Researcher: The target is a DUF4926 domain-containing protein from Williamsia sp. Leaf354, possibly just one domain of it. The binder is an antibody Fv.

Target sequence: MRDRIAEHDTVRLTAGIEKLGIPAGSLAVVLAIYTSPREGYEVEVVDDTGETLFQGVVGRGDLEIVKRSSPNG

Starting design: VH: QVQLQQSGAELVRPGTSVKVSCKASGYSVSSFVAEWIKQRPGQGLEWIGVIAMNRGKTNYNEKFRVKATLTADKSSSTAYMQLSSLTSDDSAVYFCARGTFDYWGQGTLVTVSA VL: DIVMTQAAPSVPVTPGESVSISCRSSKSLVLSNGLSQLFWFLQRPGQSPQVLIYRASDRYSGVPDRFSGSGSGTAFTLRISRVEAEDVGVYYCMQDSSKEVTFGSGTRLEIK

Predicted complex (target, then binder):
């Protein structure tokens, strides 16, 4: 059973985006969560320098939680 | 909200070049990935290519690799597509869309006339 | 690259009826996570394409639930129940699973 994703969570793509050379496992930040008509997550995929490579809506199965949005400090 | 505003219609002569712009606004626009799509009158959609606006990385449909050149100006959140050596086959509406294809520009009509 | 085939160039419909539009890909669209990167768009006359479905079966936010997508791998279907006059236009499938994006040729939905 997968944990609930929250806005601003750090997540990881479970599949790549081949046209942009974005590998599976790439980090992303959740920007918005949609519950209707289906559960959807607007994410910002970043490169290893933190710059955005891609922004768009994906499903829960496309994401794996890496870090909760709460301050880790 | 995210908006993609394209430059206006172009009437150009064969053998010349034209440059179409696509300005993104709304959310963090410096991070947009821009897609370009061609549609000839009464015909279907053809993907031209993609540019990652923040780094200028591009990937093209092989059919358009010589015809089209994609560039971006990150500071103005504007993507550009230049079409070279224009012929009547290049007469079409050209759309930009962001990389998830959920937001599209209004289209730019390019007419190549002798 | 991947060829997207929409065998029917048009489908006539009476308002209130249901229709199905088919799309096939020349190669599997299934990604490493088991999902298919298949989109459906509606282009109404004189307008830009509007996304309806992503990942073969997920509706974009704000799309009515009478639009549903199904299928996986190489065969996909868009079903439109209780067709309304505003649904008239051309429906395109599109794959985004490879290094190049490709569209189907489109299926025009026409009111009888």
């Amino acid at each position: 059973m997968r944990d609930r994703i929250a806005e601003h969570d750090t997540v990881r793509l479970t599949a790549g985006i081949e046209k942009l050379g974005i590998p599976a496992g790439s980090l992303a930040v959740v920007l918005a969560i949609y519950t209707s008509p289906r559960e959807g997550y607007e994410v910002e995929v970043v490169d290893d320098t933190g710059e955005t490579l891609f922004q768009g809506v994906v499903g829960r199965g496309d994401l794996e939680i890496v870090k909760r949005s709460s301050p880790n400090g | 909200q995210v908006q993609l505003q394209q430059s206006g219609a172009e009437l150009v002569r064969p053998g010349t070049s034209v440059k179409v712009s696509c300005k993104a606004s709304g959310y963090s626009v410096s991070s947009f990935v821009a897609e370009w799509i061609k549609q000839r009158p009464g015909q279907g959609l053809e993907w031209i290519g993609v540019i990652a606006m923040n780094r200028g990385k591009t990937n093209y449909n092989e059919k358009f690799r010589v015809k089209a050149t994609l560039t971006a100006d990150k500071s103005s959140s504007t993507a550009y597509m230049q079409l070279s050596s224009l012929t009547s086959d290049d007469s079409a509406v050209y759309f930009c869309a962001r990389g998830t294809f959920d937001y599209w520009g209004q289209g730019t009509l390019v007419t190549v006339s002798a | 690259d991947i060829v997207m085939t929409q065998a029917a160039p048009s489908v006539p419909v009476t308002p209130g009826e249901s229709v199905s539009i088919s799309c096939r890909s020349s190669k599997s669209l299934v990604l490493s996570n088991g999902l298919s990167q298949l989109f459906w768009f509606l282009q109404r006359p004189g307008q830009s394409p509007q996304v309806l479905i992503y990942r073969a079966s997920d509706r974009y936010s704000g799309v009515p639930d009478r639009f549903s997508g199904s299928g996986s791998g190489t065969a996909f279907t868009l079903r439109i129940s209780r067709v309304e006059a505003e649904d008239v236009g051309v429906y395109y499938c599109m794959q985004d699973s490879s290094k190049e994006v490709t569209f189907g040729s489109g299926t025009r939905l026409e009111i009888k």

Where does the antibody sit?

Modeller: Its site takes in the target's helical stretch E18 to L20, the strand around F54, the loop residues T14, A15, R38 and D47, and helical G61 and D62. Numbering runs sequentially along each chain, so VH and VL positions follow no antibody scheme. Every structure and outcome here is computed, with nothing measured. Each round compares a swap with the parent sequence, the best design so far.

Researcher: The first swap is VL L35F, in CDR-L1. Is the variant predicted to bind less or more avidly than the parent sequence?

Modeller: About equally avidly. Leucine and phenylalanine both rest against target G61. Glycine has no side chain, so it may offer the larger ring little extra to touch. Leucine stays.

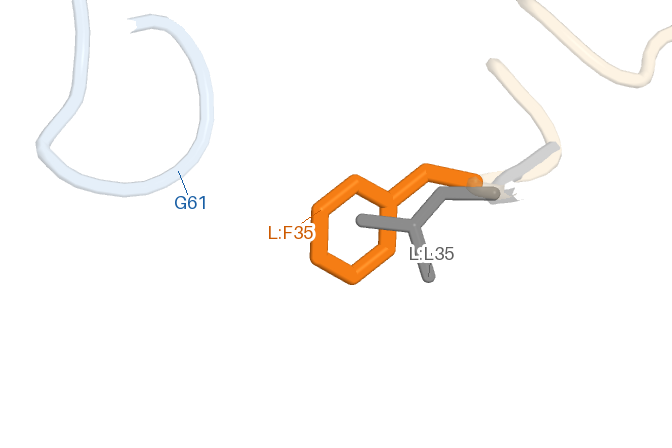
VL L35F beside target G61, with the old binder laid onto the new pose, the old side chain gray, the new one orange and the target blue. Here and below, any dashes link polar atoms that lie close in one sampled model; the discussion ignores those that don't recur across predictions.

Researcher: Does VL S97G, in CDR-L3, lose or gain predicted affinity?

Modeller: Neither. Serine only grazes target E18, as does glycine, so the hydroxyl seems to contribute little. The swap is not kept.

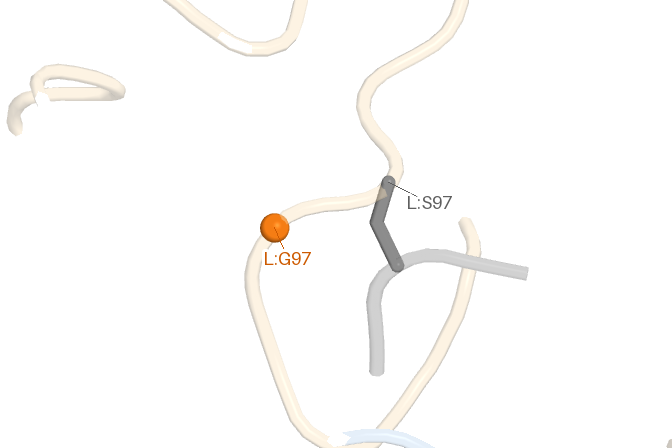
VL S97G, with no target residue near enough to be drawn.

Researcher: Is VH V50I, in CDR-H2, expected to hold the target more firmly?

Modeller: No, about as firmly. Valine touches target L20, and the slightly longer isoleucine reaches K19 as well. Either branched side chain appears to suit this nonpolar spot, and valine remains.

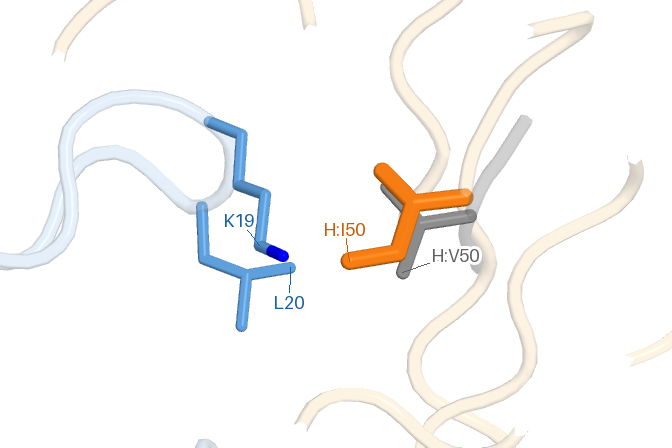
VH V50I with target K19 and L20.

Researcher: Claim: VH K57L, also in CDR-H2, and the parent sequence bind about equally. True or false?

Modeller: False; the variant is predicted to bind better. Lysine donates a hydrogen bond to the backbone of target L20, whereas leucine lies against target L53. Elsewhere, VH V50 gains contact with target K19, VH A52 with L20, and VH T100 with V57. A nonpolar side chain probably suits these leucines better than a charge that must shed water to approach them. This becomes the parent sequence.

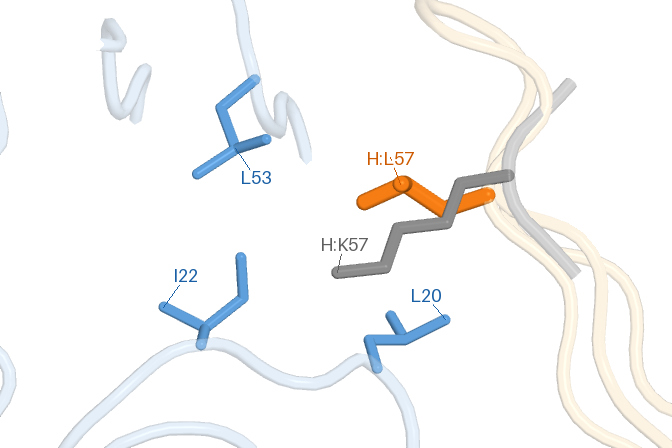
VH K57L with target L20, I22 and L53, the old binder laid onto the new pose.

Researcher: Does VH F101L, in CDR-H3, bind more tightly in the prediction?

Modeller: No, binding is weaker. Phenylalanine merely brushes target K19, and leucine makes no lasting contact. Yet VH L57 loses target L53, and VL Q37 loses its hydrogen bond to target D62. The ring may support the binding surface from behind, so it is retained.

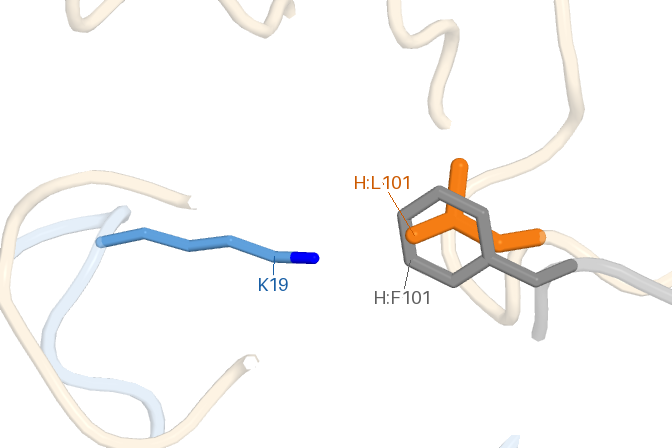
VH F101L near target K19.

Researcher: Is VH R55M, in CDR-H2, modelled as binding less or more avidly?

Modeller: Far less avidly. Arginine forms a salt bridge with target D47, hydrogen-bonds to the T52 backbone and leans on L53. Methionine touches T52 and L53 but replaces neither polar bond. VH L57 also leaves target L53, while VL N33 and VL Q37 lose hydrogen bonds to target T14 and D62. Arginine's charged tip probably anchors the loop, and it stays.

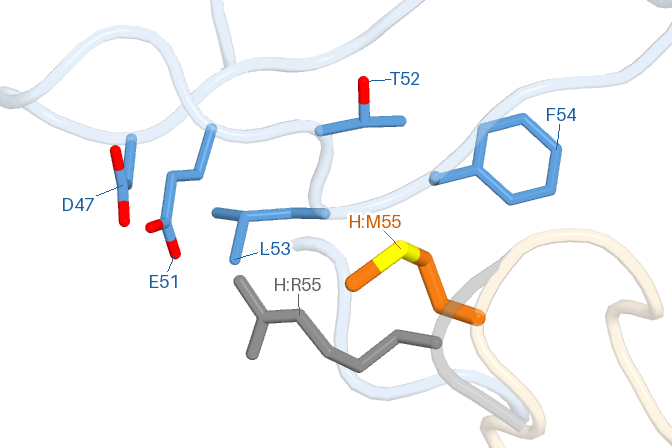
VH R55M with target D47, E51, T52, L53 and F54.

Researcher: Does computed affinity fall or rise with VL K99R, in CDR-L3?

Modeller: It holds about level. Both long, positive side chains lie against target E18, and neither forms a salt bridge with it. Lysine is kept.

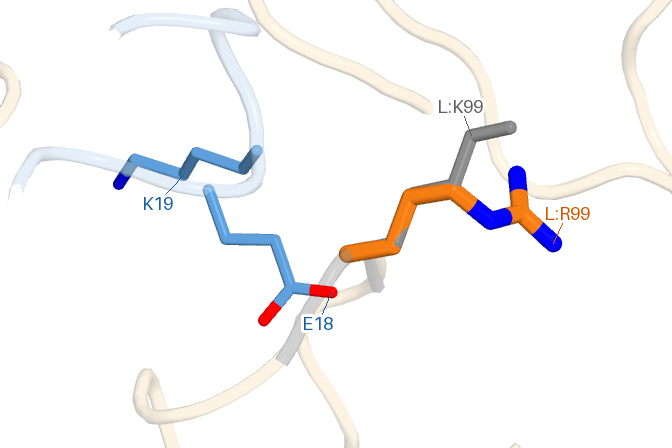
VL K99R with target E18 and K19.

Researcher: Should we expect VH D102F, in CDR-H3, to leave the target more firmly bound?

Modeller: No, less firmly. Aspartate touches target P37, while phenylalanine meets R38 instead. VH T100 loses target V57, VH Y103 loses target P37, and the hydrogen bond from VL Q37 to target D62 goes. A bulky ring may unsettle the loop where a small acid fits. The swap is dropped.

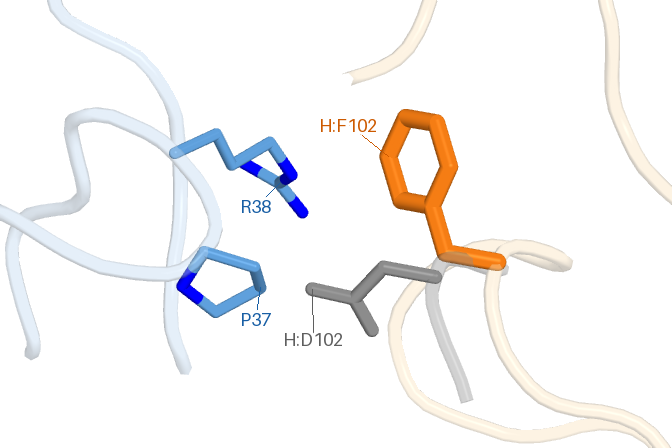
VH D102F with target P37 and R38.

Researcher: Claim: VH L57F leaves predicted binding about the same. True or false?

Modeller: False; it binds worse. Phenylalanine contacts target L20 in place of L53. Meanwhile VH V50, A52 and N54 lose their contacts with target K19, L20 and T52, respectively. Being nonpolar is apparently not enough, and the ring may crowd its CDR-H2 neighbours. Leucine remains.

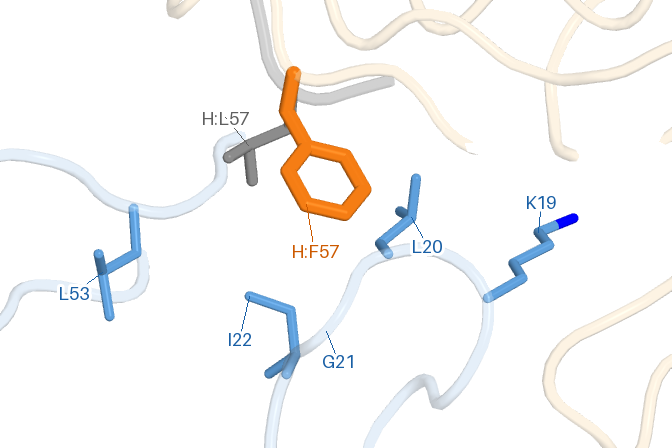
VH L57F with target K19, L20, G21, I22 and L53.

Researcher: Is VH N59W, in CDR-H2, predicted to bind more tightly?

Modeller: No, far more weakly. Asparagine sits against target K19 and hydrogen-bonds to its backbone. With tryptophan, the complex cannot be placed reliably, so its contacts are unknown. The large ring plausibly lacks room and breaks that bond. Asparagine stays.

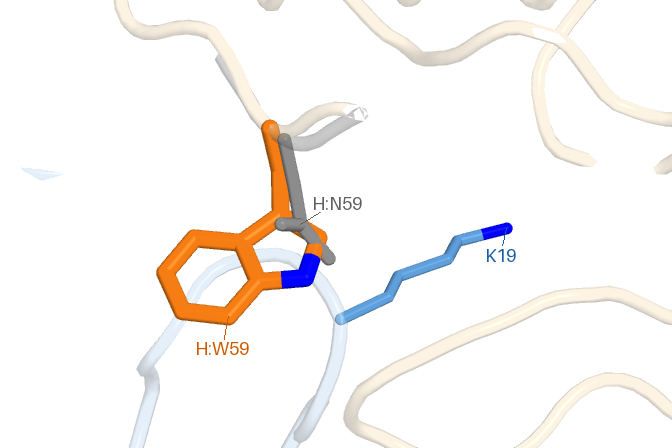
VH N59W near target K19, with the variant laid onto the earlier design's pose.

Researcher: Would VH L57A be expected to bind less or more avidly than the parent sequence?

Modeller: Less avidly. Alanine gives up leucine's contact with target L53 and finds no stable replacement. With lysine and phenylalanine also behind leucine, the position seems to want a medium-sized nonpolar side chain. Leucine is retained.

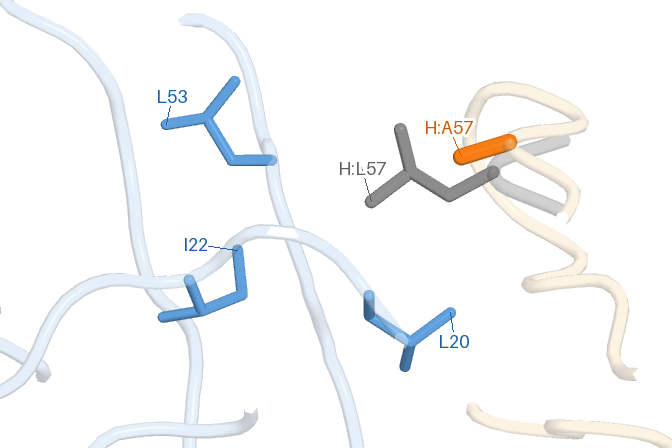
VH L57A with target L20, I22 and L53.

Researcher: Does VL S32R, in CDR-L1, lose or gain modelled affinity?

Modeller: Neither. Serine's hydrogen bond to the backbone of target T14 gives way to arginine lying against target A15 and A24. The loss and gain may cancel, and serine stays.

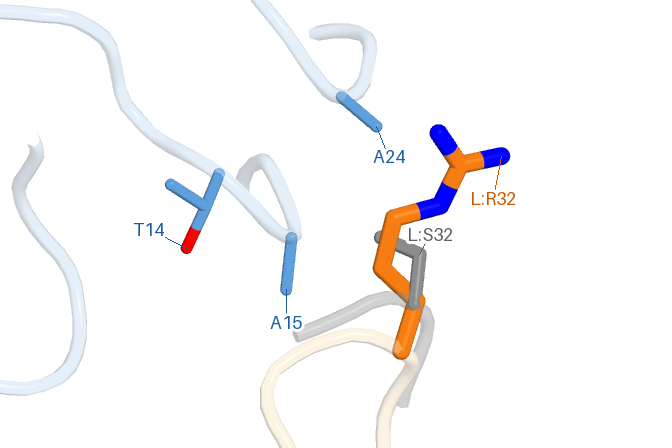
VL S32R with target T14, A15 and A24.

Researcher: With VL Y60L, in CDR-L2, is the target predicted to be held more firmly?

Modeller: Yes, more firmly. Tyrosine and leucine both contact target P37 and R38, so the contacts alone don't explain it. Perhaps the smaller leucine fits more easily against the proline ring and the arginine's hydrocarbon stem. It joins VH K57L in the parent sequence.

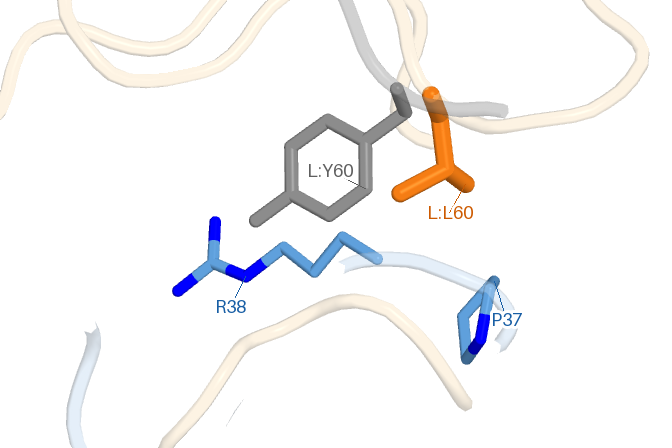
VL Y60L with target P37 and R38.

Researcher: Claim: VL L35Y and the parent sequence are about equal in predicted binding. True or false?

Modeller: False; the variant is worse. Tyrosine, like leucine, touches target G61. VL S32 gains a hydrogen bond to the target T14 backbone, but VL N33 loses its bond to T14 and its contact with A15. VL R55 also ends up near the like charge of target R38. Phenylalanine was tolerated in an earlier parent sequence, so the hydroxyl may be the difficulty. Leucine stays.

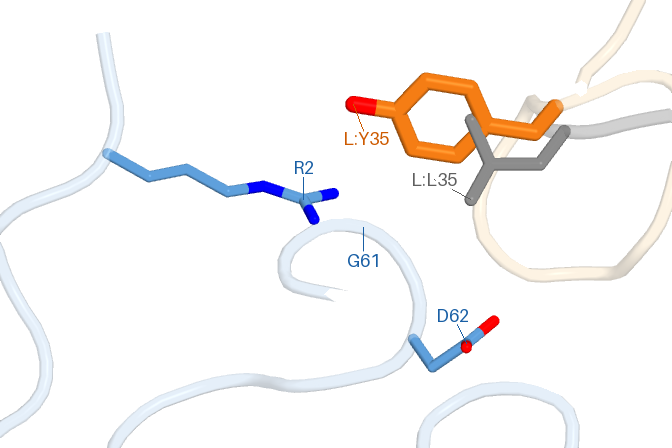
VL L35Y with target R2, G61 and D62.

Researcher: Is VL Y54R, in the framework, computed to bind more tightly?

Modeller: No, much more weakly. Tyrosine lies against target R38, whereas arginine only skims target E39 and G59, and the antibody shifts. VL S32 gains a hydrogen bond to the target T14 backbone and VL R55 a salt bridge with target D62. However, VH T100 loses target V57, and VH D102 and Y103 lose target P37. Replacing a ring beside R38 with another positive charge probably dislodges this region. Tyrosine is kept.

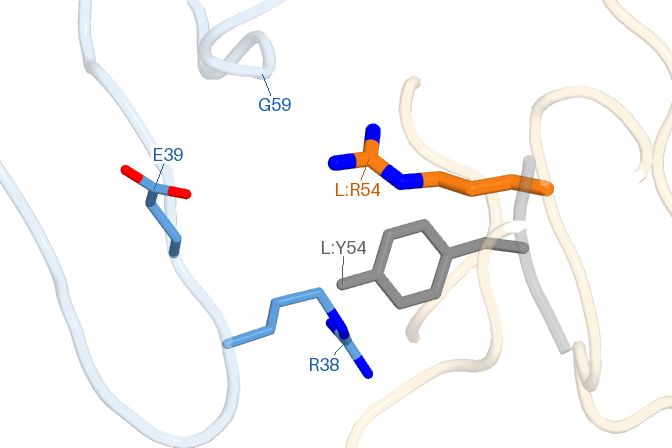
VL Y54R with target R38, E39 and G59.

Researcher: Is VH T100D, in CDR-H3, predicted to bind less or more avidly?

Modeller: More avidly. Threonine touches target V57, while aspartate hydrogen-bonds to target R38 through its own backbone. VH D102 now lies against R38 and forms a salt bridge with it, and the backbone of VH G99 gains a hydrogen bond to target K19. The new acid makes no salt bridge itself, so it may work by repositioning the loop and making it more negative near R38. The swap enters the parent sequence.

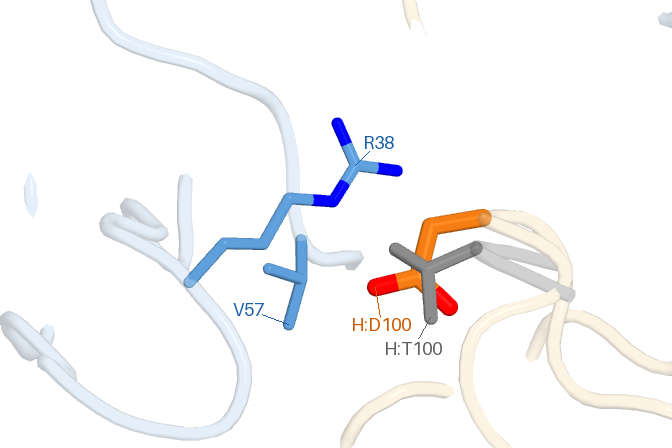
VH T100D with target R38 and V57.

Researcher: Does VL L31K, in CDR-L1, lose or gain expected affinity?

Modeller: Neither. Lysine keeps leucine's contact with target A15 and adds a salt bridge to target D62. But VL Q37 loses its hydrogen bond to D62, and VL N33 no longer nestles against target T14. The new bridge seems only to offset those losses, so leucine remains.

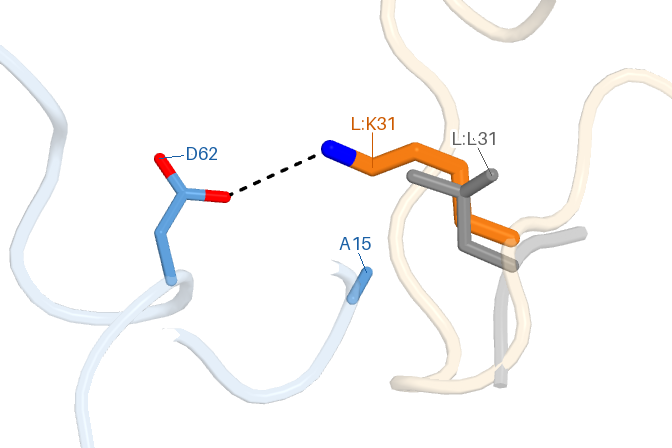
VL L31K with target A15 and D62.

Researcher: Does VH S30G, in CDR-H1, hold the target more firmly in the model?

Modeller: No, about as firmly. Serine hydrogen-bonds to target Q55, which glycine scarcely reaches. The bond appears to be worth little, perhaps because water can replace it. Serine stays.

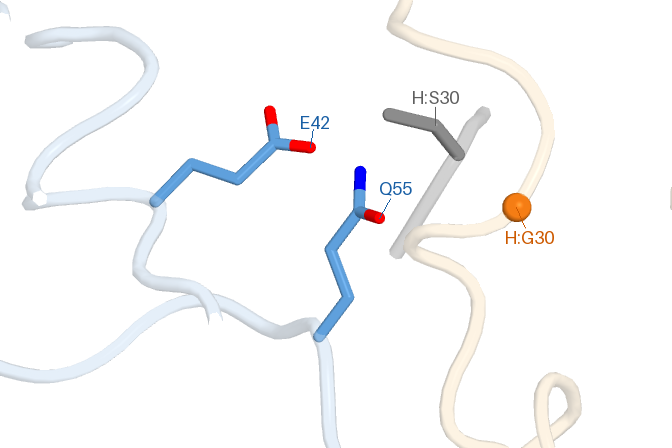
VH S30G with target E42 and Q55.

Researcher: Which design is best overall?

Modeller: The one carrying VH K57L, VH T100D and VL Y60L. It is predicted to bind far better than the start, and its interface is modelled with confidence.

Final design: VH: QVQLQQSGAELVRPGTSVKVSCKASGYSVSSFVAEWIKQRPGQGLEWIGVIAMNRGLTNYNEKFRVKATLTADKSSSTAYMQLSSLTSDDSAVYFCARGDFDYWGQGTLVTVSA VL: DIVMTQAAPSVPVTPGESVSISCRSSKSLVLSNGLSQLFWFLQRPGQSPQVLIYRASDRLSGVPDRFSGSGSGTAFTLRISRVEAEDVGVYYCMQDSSKEVTFGSGTRLEIK

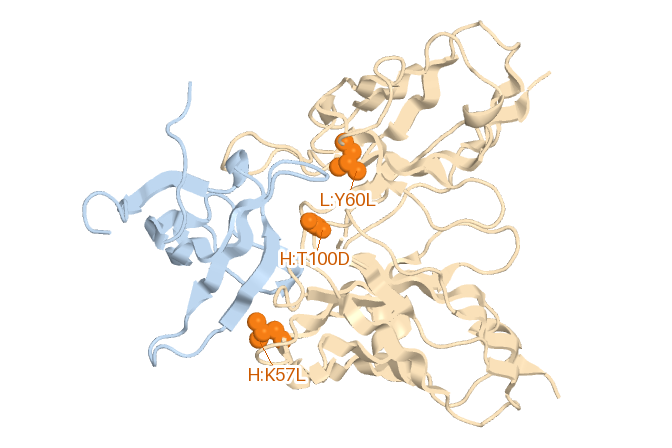
The whole final complex, with the target pale blue, the binder pale orange and side chains that differ from the start as orange spheres.

Researcher: What does this target want from a binder?

Modeller: Around target L20 and L53, the predictions favor moderate nonpolar side chains: leucine at VH 57, and valine or isoleucine at VH 50. They favor arginine at VH 55 to pair with target D47, and the compact asparagine at VH 59 for the K19 backbone. VH E35 and VL D96 form salt bridges with target K19, though no round tests them.

Around target P37 and R38, they favor aspartates at VH 100 and 102, tyrosine at VL 54 and leucine at VL 60. Phenylalanine is preferred to leucine at VH 101 despite little direct contact. VH 30 and VL 31, 32, 97 and 99 tolerate the swaps tried without improving.

The predictions argue against large rings at VH 57, 59 and 102, alanine at VH 57, an uncharged replacement such as methionine at VH 55, tyrosine at VL 35, and arginine at VL 54. They favor side chains that fit their own spot while preserving the contacts around them.